# Substitutions in an antibody Fv designed against a sulfur carrier protein

The starting design is an antibody Fv that rests against its target, the molybdopterin synthase sulfur carrier subunit from Gammaproteobacteria, mainly through CDR-H2.

Starting design: VH: QVQLQESGPGLVKPSETLSLTCTVSGFSITSYSVHWVRQAPGKGLEWLGVIYNFGIEIYNTPFTSRLTISVDTSKNQFSLKLSSVTAADTAVYYCAREDGLAFDHWGQGTLVTVSS VL: EIVLTQSPDFQSVTPKEKVTITCRASQSVRSKLHWYQQKPDQSPKLLIKHASTLVSGIPSRFSGSGSGTDFTLTINSLEAEDAATYYCQQTFLHPWTFGQGTKLEIK

Target: MIKVFFFAQIREMTGVSSLNVLEKHADIASLIISLSQIGDNWKIAFSSSKLLVAVNHTLVSKNHPLNSGDEVAFFPPVTGG

Backbone model:
Amino acid sequence: MIKVFFFAQIREMTGVSSLNVLEKHADIASLIISLSQIGDNWKIAFSSSKLLVAVNHTLVSKNHPLNSGDEVAFFPPVTGG
Amino acid sequence: QVQLQESGPGLVKPSETLSLTCTVSGFSITSYSVHWVRQAPGKGLEWLGVIYNFGIEIYNTPFTSRLTISVDTSKNQFSLKLSSVTAADTAVYYCAREDGLAFDHWGQGTLVTVSS
Amino acid sequence: EIVLTQSPDFQSVTPKEKVTITCRASQSVRSKLHWYQQKPDQSPKLLIKHASTLVSGIPSRFSGSGSGTDFTLTINSLEAEDAATYYCQQTFLHPWTFGQGTKLEIK
């Protein structure tokens, strides 16, 4: 239903570059709760207040609504390590 | 009591799709996640993928283009489909329940042979 | 992906003796390492979870230790029924992976 992509440090911390989400989620915040259930390293990866997210190539807030067919991408903060 | 039971055809022809069902009882499929694992004859265990009870699928890298795992909550069933099979896909296929990151219950396994 | 390498691949052992099987991970899995026993023609059976937690119903002669990259399964006084293949598994990073197995046989 929704395709999710993980980049850079997020991909490294989880071991996953992409996955499918079958359950409906109202917004990005609810999606993050589900992703955090996968394991401790996922919870850590998604707990940063600096985590960036895009929906259909547009950066959005965690309140952004989700619809079937959306592509979601998670990024770490920009460089500075 | 927790039970998992794999079923499906034991023989599949090369290039066709392998289809298996895992029927579960003794636990709520909304509370636990079920994984698929296989074992080629005389070989070790290979993790194939998972569908989490919160609706997220993850597949082992070599299988991302060929493998589909699904769930039918009304039938207490998990399904596995593996397309374009070859002799290398001959294995015993297991479904296993995850509790706390470990597989605490396994099905009995079902042998699938890929042969002309 | 994380590769788990077990040692030894095979071991012929005498009853009542102590048996040690090792599992080395290619990178840290912290304590997300589990041990399974598989007897011929049977499904794997969980023995130890999270490196060192003995599963309810498993005999106390089994124990696990280690963290990070180096893990050990110990059978303190081997019984004839312990002849089996033993697998370690990491669940720290997807994809989840198993070691290649250690087969124990009775002398």

Numbering runs sequentially along each chain, rather than by an antibody scheme. All structures and outcomes here are computed, not measured, so real binding may differ.

VH Gly55 and Glu57 form backbone hydrogen bonds with the backbone of target Leu22 and Asn20, respectively. VH Tyr52, Phe54, Ile56 and Ile58 cover a largely hydrophobic patch around target Ile38. Alongside, VL Lys32 forms a salt bridge with target Asp40, while VL Phe92, Leu93 and His94 meet target Asn41 and the stretch from Thr14 to Val16.

Each candidate is compared with the reference, meaning the best design so far.

## 1. VH N53Y

Q: What happens when a CDR-H2 asparagine becomes tyrosine?

A: N53Y is predicted to boost binding greatly, and this candidate becomes the reference. VH Asn53 has no lasting contact, whereas Tyr53 makes a backbone hydrogen bond to target Lys24 and a hydrogen bond to target Gln37. VL His94 also gains contact with target Trp42. The larger aromatic residue may help seat the loop.

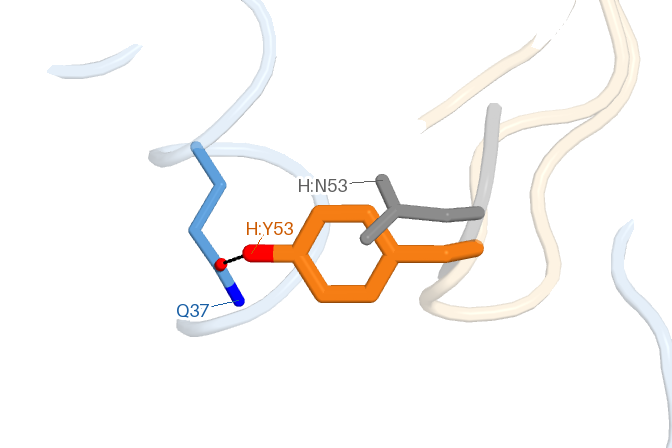
VH N53Y is shown near target Gln37, with the old side chain gray, the new one orange and the target blue. Here and below, any dashes link polar atoms that lie close in one sampled model; the description keeps to bonds found in a majority of the models.

## 2. VH I56L

Q: Can leucine stand in for its isomer in CDR-H2?

A: Predicted binding is sharply reduced by I56L, so isoleucine stays. VH Ile56 nestles among target Leu19, Ser34, Leu35 and Ile38. The leucine candidate cannot be placed reliably, leaving its contacts unknown. Since both residues are hydrophobic, the site may depend on isoleucine's branching close to the backbone.

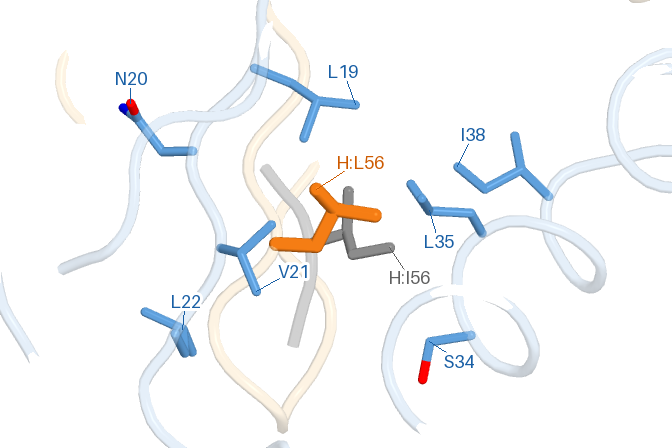
VH I56L is overlaid on the reference pose, among target residues including Leu19, Ser34, Leu35 and Ile38.

## 3. VH E57L

Q: What follows from exchanging a CDR-H2 glutamate for leucine?

A: The predicted effect of E57L is positive, and it is carried forward. Both residues touch target Asn20 and pair with its backbone, but VH Leu57 also lies against target Met1 and Leu22. These nonpolar neighbors probably suit a hydrocarbon side chain better than a carboxylate.

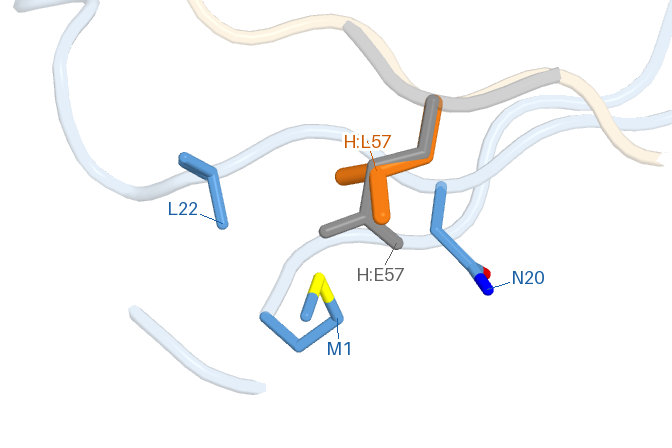
VH E57L is shown with target Met1, Asn20 and Leu22.

## 4. VH F54Y

Q: Does adding a hydroxyl to this CDR-H2 ring matter?

A: F54Y leaves predicted binding essentially unchanged, and the reference keeps phenylalanine. Either residue contacts target Ser34, Gln37 and Ile38 and makes a backbone hydrogen bond to target His25. Tyrosine adds a hydrogen bond to the backbone of target Ile38, which may only repay the cost of removing its hydroxyl from water.

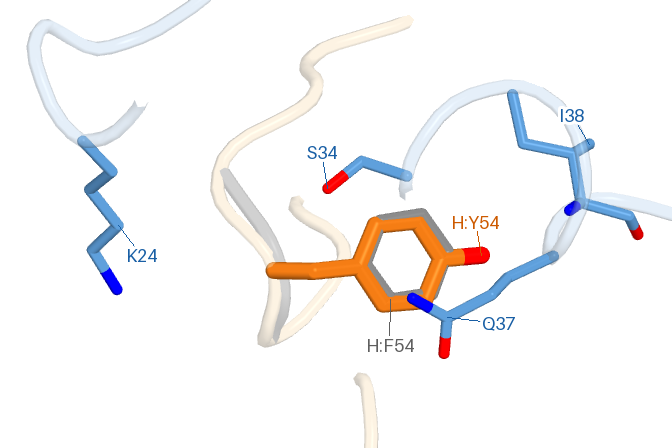
VH F54Y appears beside target Lys24, Ser34, Gln37 and Ile38.

## 5. VL R30S

Q: What does replacing a CDR-L1 arginine with serine do?

A: R30S has a roughly neutral predicted effect and is not adopted here. Neither residue engages the target consistently, so the lost positive charge appears to matter little.

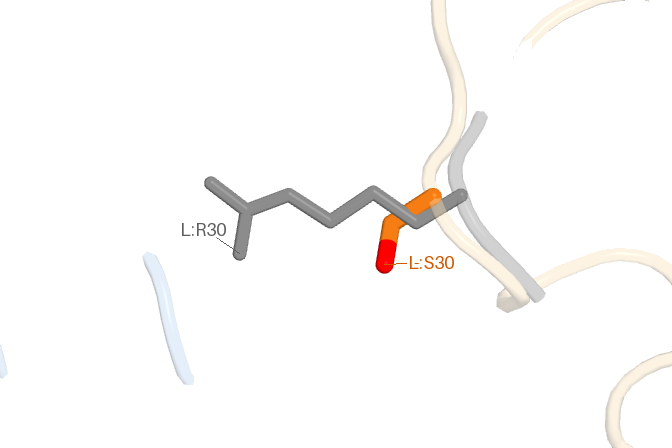
VL R30S is shown with no target residue close enough to draw.

## 6. VL V55A

Q: How does trimming a CDR-L2 valine to alanine affect the design?

A: With V55A, predicted binding is about the same, and the reference stands. VL Val55 has no persistent target contact to lose, and alanine creates none.

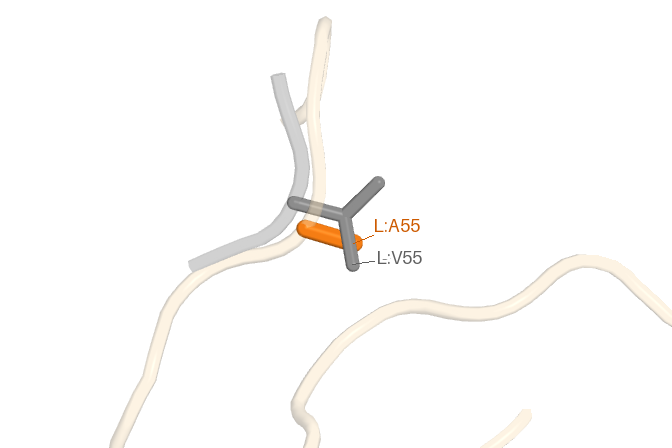
VL V55A appears without any target residue in drawing range.

## 7. VH S33H + VL R30S + VL V55A

Q: What if a CDR-H1 histidine accompanies those two VL substitutions?

A: Together, S33H + R30S + V55A are predicted to boost binding, and all three enter the reference. None of these positions holds a stable target contact before or after, and VH Tyr53 loses its hydrogen bond to target Gln37, so the contacts do not explain the gain. Each VL substitution is neutral alone, but S33H is not tested separately, so its effect cannot be told apart from that of the combination.

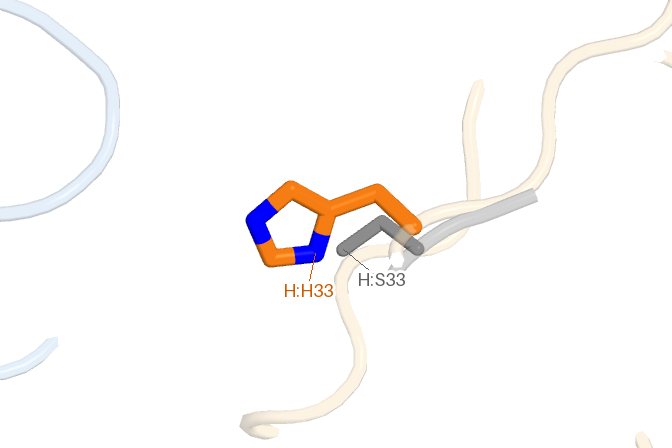
VH S33H is shown with no target residue near enough to include.

## 8. VH Y59A

Q: What happens when a CDR-H2 tyrosine shrinks to alanine?

A: Y59A is predicted to diminish binding greatly and is discarded. VH Tyr59 only grazes target Asn20, and alanine has no regular contact. Elsewhere, VH Tyr53 and Phe54 lose their backbone hydrogen bonds to target Lys24 and His25, and VH Leu57 leaves target Met1. New contacts of VH Tyr53 with target Gln37 and VH Ile58 with target Ile38 do not compensate. The ring may support the loop's shape.

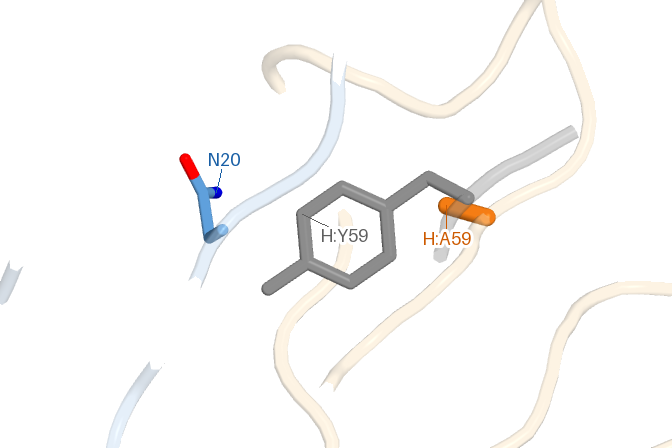
VH Y59A is shown next to target Asn20.

## 9. VH L57E

Q: How does the current reference respond to restoring this glutamate?

A: The predicted effect of L57E is strongly negative, so leucine remains. Backbone pairing with target Asn20 survives, but the packing against target Met1, Asn20 and Leu22 disappears. Although contacts form elsewhere, the result agrees with candidate 3 in suggesting that this surface prefers a nonpolar partner.

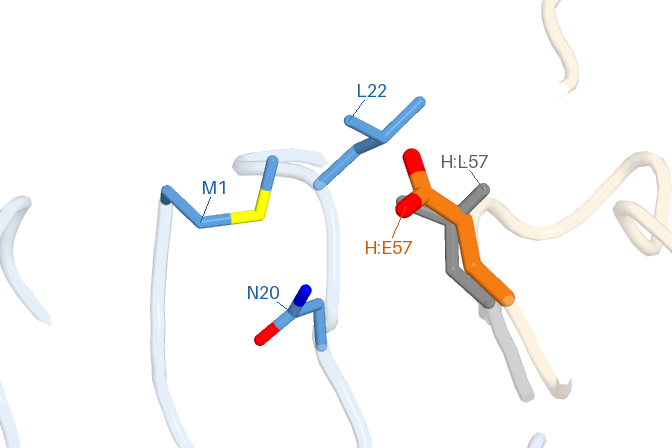
VH L57E appears with target Met1, Asn20 and Leu22.

## 10. VL L93Y

Q: What comes of putting tyrosine in place of a CDR-L3 leucine?

A: Predicted binding is effectively unchanged by L93Y, which is not kept. VL Leu93 rests on target Thr14 and Gly15, while tyrosine meets target Met13 instead. VL Phe92 gains packing against target Asn41, and VL His94 pairs with the backbone of target Thr14. The exchange seems to be an even one.

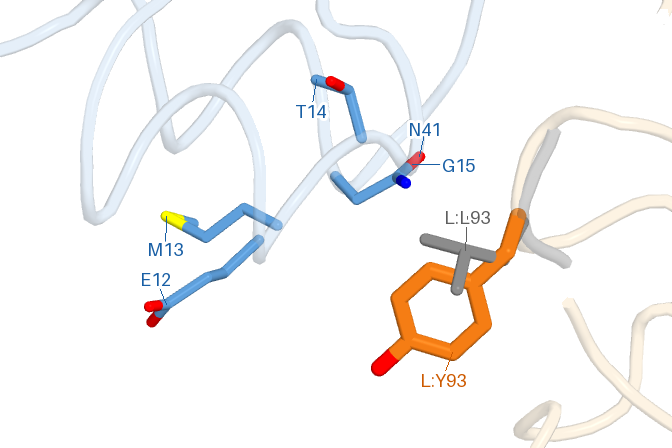
VL L93Y is shown with target Glu12 through Gly15 and Asn41.

## 11. VL L93I

Q: How does isoleucine fare at the same position?

A: L93I is predicted to make little difference, and leucine stays. Isoleucine retains target Thr14 and Gly15 and adds Met13, while VL His94 again bonds to the backbone of target Thr14. This position appears to tolerate several bulky shapes without rewarding extra contact.

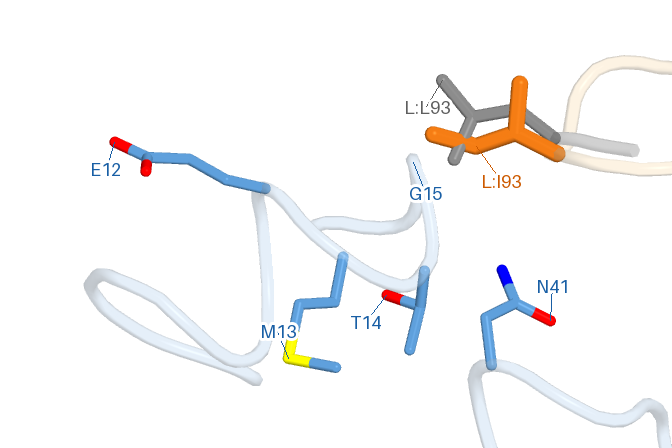
VL L93I appears beside target Glu12 through Gly15 and Asn41.

## 12. VH F54I

Q: What if this CDR-H2 ring becomes a branched aliphatic side chain?

A: F54I greatly reduces predicted binding and is dropped. VH Phe54's contacts with target Ser34, Gln37, Ile38 and His25 give way to a faint brush with target Glu23. VH Tyr53 also loses its backbone hydrogen bond to target Lys24. Since tyrosine is tolerated, a ring's reach and flat face probably matter more than hydrophobicity alone.

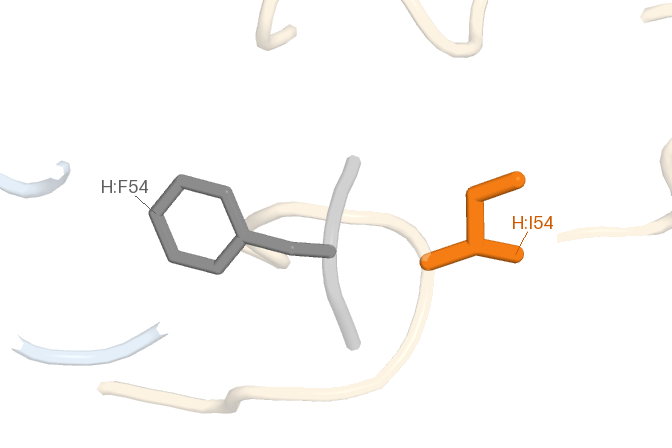
VH F54I is shown with the reference overlaid on the new pose and no target residue close enough to draw.

## 13. VH F54E

Q: What does a negative charge do there?

A: For F54E, the predicted effect is heavily negative, and phenylalanine is retained. Glutamate keeps contact with target Ser34 but loses Gln37, Ile38 and the backbone hydrogen bond to His25. A carboxylate is likely a poor replacement for a ring lying on nonpolar surface.

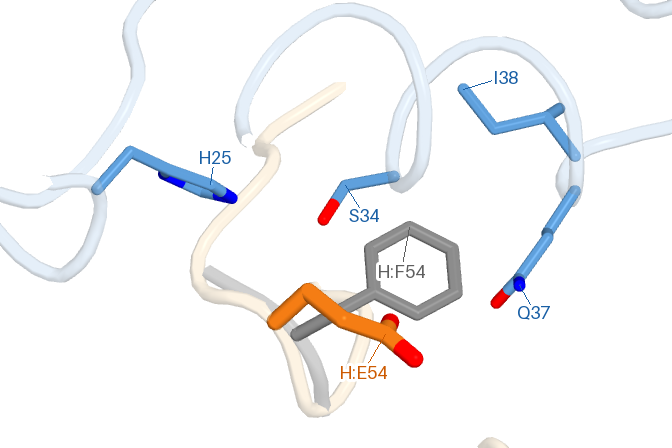
VH F54E is shown with target His25, Ser34, Gln37 and Ile38.

## 14. VH Y53R

Q: How does arginine compare with tyrosine at this CDR-H2 position?

A: Y53R is predicted to diminish binding, so the reference holds. Arginine only skims target Glu23, and the backbone hydrogen bond to target Lys24 is gone. VH Phe54 loses its bond to target His25, and VH Leu57 its packing against target Asn20. Tyrosine may position the loop better than either small asparagine or flexible arginine.

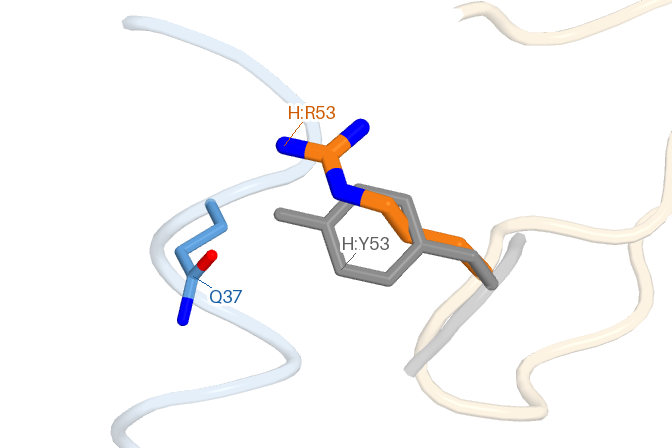
VH Y53R appears near target Gln37.

## 15. VH S31I + VH L57E + VH I58L

Q: What results from changing CDR-H1 and CDR-H2 together?

A: Predicted binding is much reduced with S31I + L57E + I58L, and none is kept. VH position 31 has no settled target contact either way. VH Leu58 preserves isoleucine's contacts with target Val16, Leu19 and Trp42 and adds Ile38, while VH Glu57 retains only backbone pairing with target Asn20. Given candidate 9, L57E could account for the loss, and the effects of the other two remain unresolved.

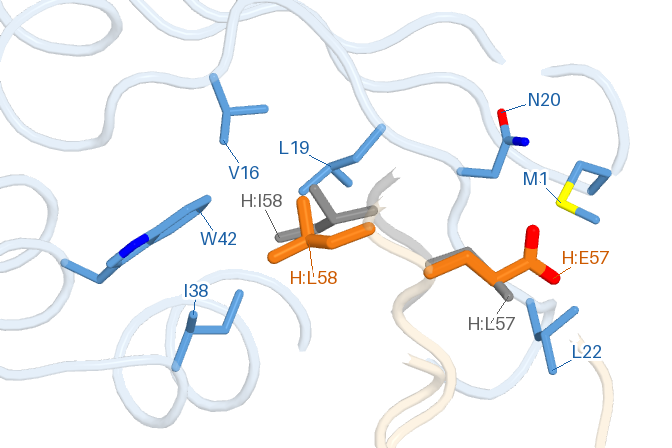
VH L57E + I58L are shown among target residues including Met1, Val16, Leu19, Leu22 and Trp42.

## 16. VH Y52W

Q: What happens with a larger aromatic residue at this CDR-H2 position?

A: Y52W is predicted to diminish binding severely, and tyrosine stays. Both rings touch target Ile38, but with tryptophan VH Phe54 loses that residue, and the backbone hydrogen bonds to target Lys24 and His25 vanish. Although VH Ile56 and Ile58 gain contacts, the bulkier ring may displace its nearer neighbors.

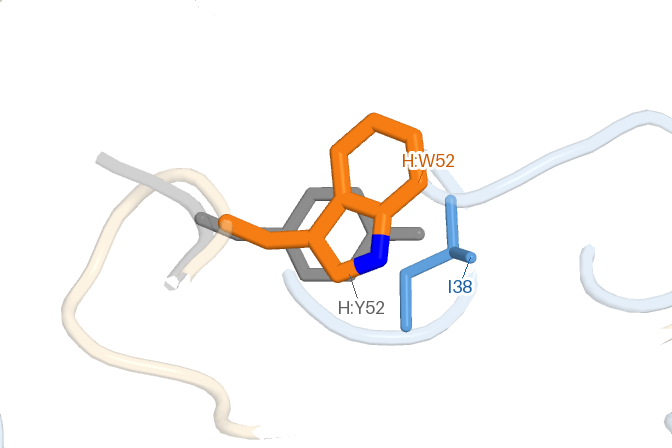
VH Y52W is shown against target Ile38.

## What the predictions favor

The best design is candidate 7, whose predicted binding is greatly improved over the start. It carries VH N53Y + E57L + S33H and VL R30S + V55A.

Final design: VH: QVQLQESGPGLVKPSETLSLTCTVSGFSITSYHVHWVRQAPGKGLEWLGVIYYFGILIYNTPFTSRLTISVDTSKNQFSLKLSSVTAADTAVYYCAREDGLAFDHWGQGTLVTVSS VL: EIVLTQSPDFQSVTPKEKVTITCRASQSVSSKLHWYQQKPDQSPKLLIKHASTLASGIPSRFSGSGSGTDFTLTINSLEAEDAATYYCQQTFLHPWTFGQGTKLEIK

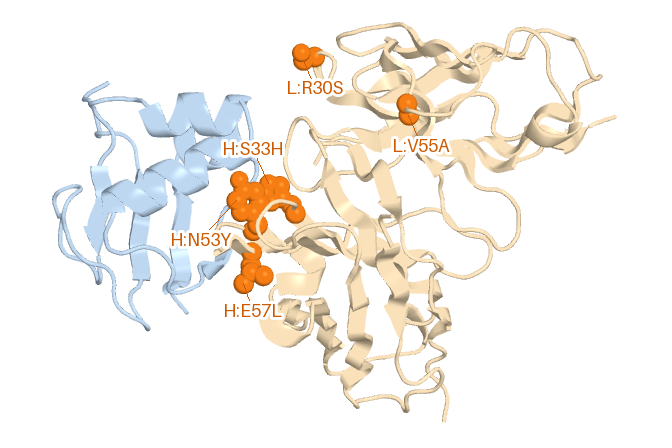
The final complex is shown with the target pale blue, the binder pale orange and side chains that differ from the start as orange spheres.

In the confidently modelled interface, CDR-H2 does most of the work, with VH Gly55 and Leu57 pairing with the target backbone. The predictions favor tyrosine at VH 52 and 53, phenylalanine or tyrosine at VH 54 against the target helix, isoleucine at VH 56, and nonpolar leucine at VH 57 beside target Met1 and Leu22. They also favor keeping VH Tyr59 despite its minimal contact.

VH Ile58 and VL Lys32, Phe92 and His94 supply further contacts, though none is varied alone. VL 93 accepts leucine, isoleucine or tyrosine about equally.

The predictions argue against glutamate at VH 54 or 57, arginine or asparagine at VH 53, and removing the ring at VH 54 or 59. Even conservative swaps, such as tryptophan at VH 52 or leucine at VH 56, are disfavored, suggesting that this target wants hydrophobic side chains of a particular shape on a well-positioned loop.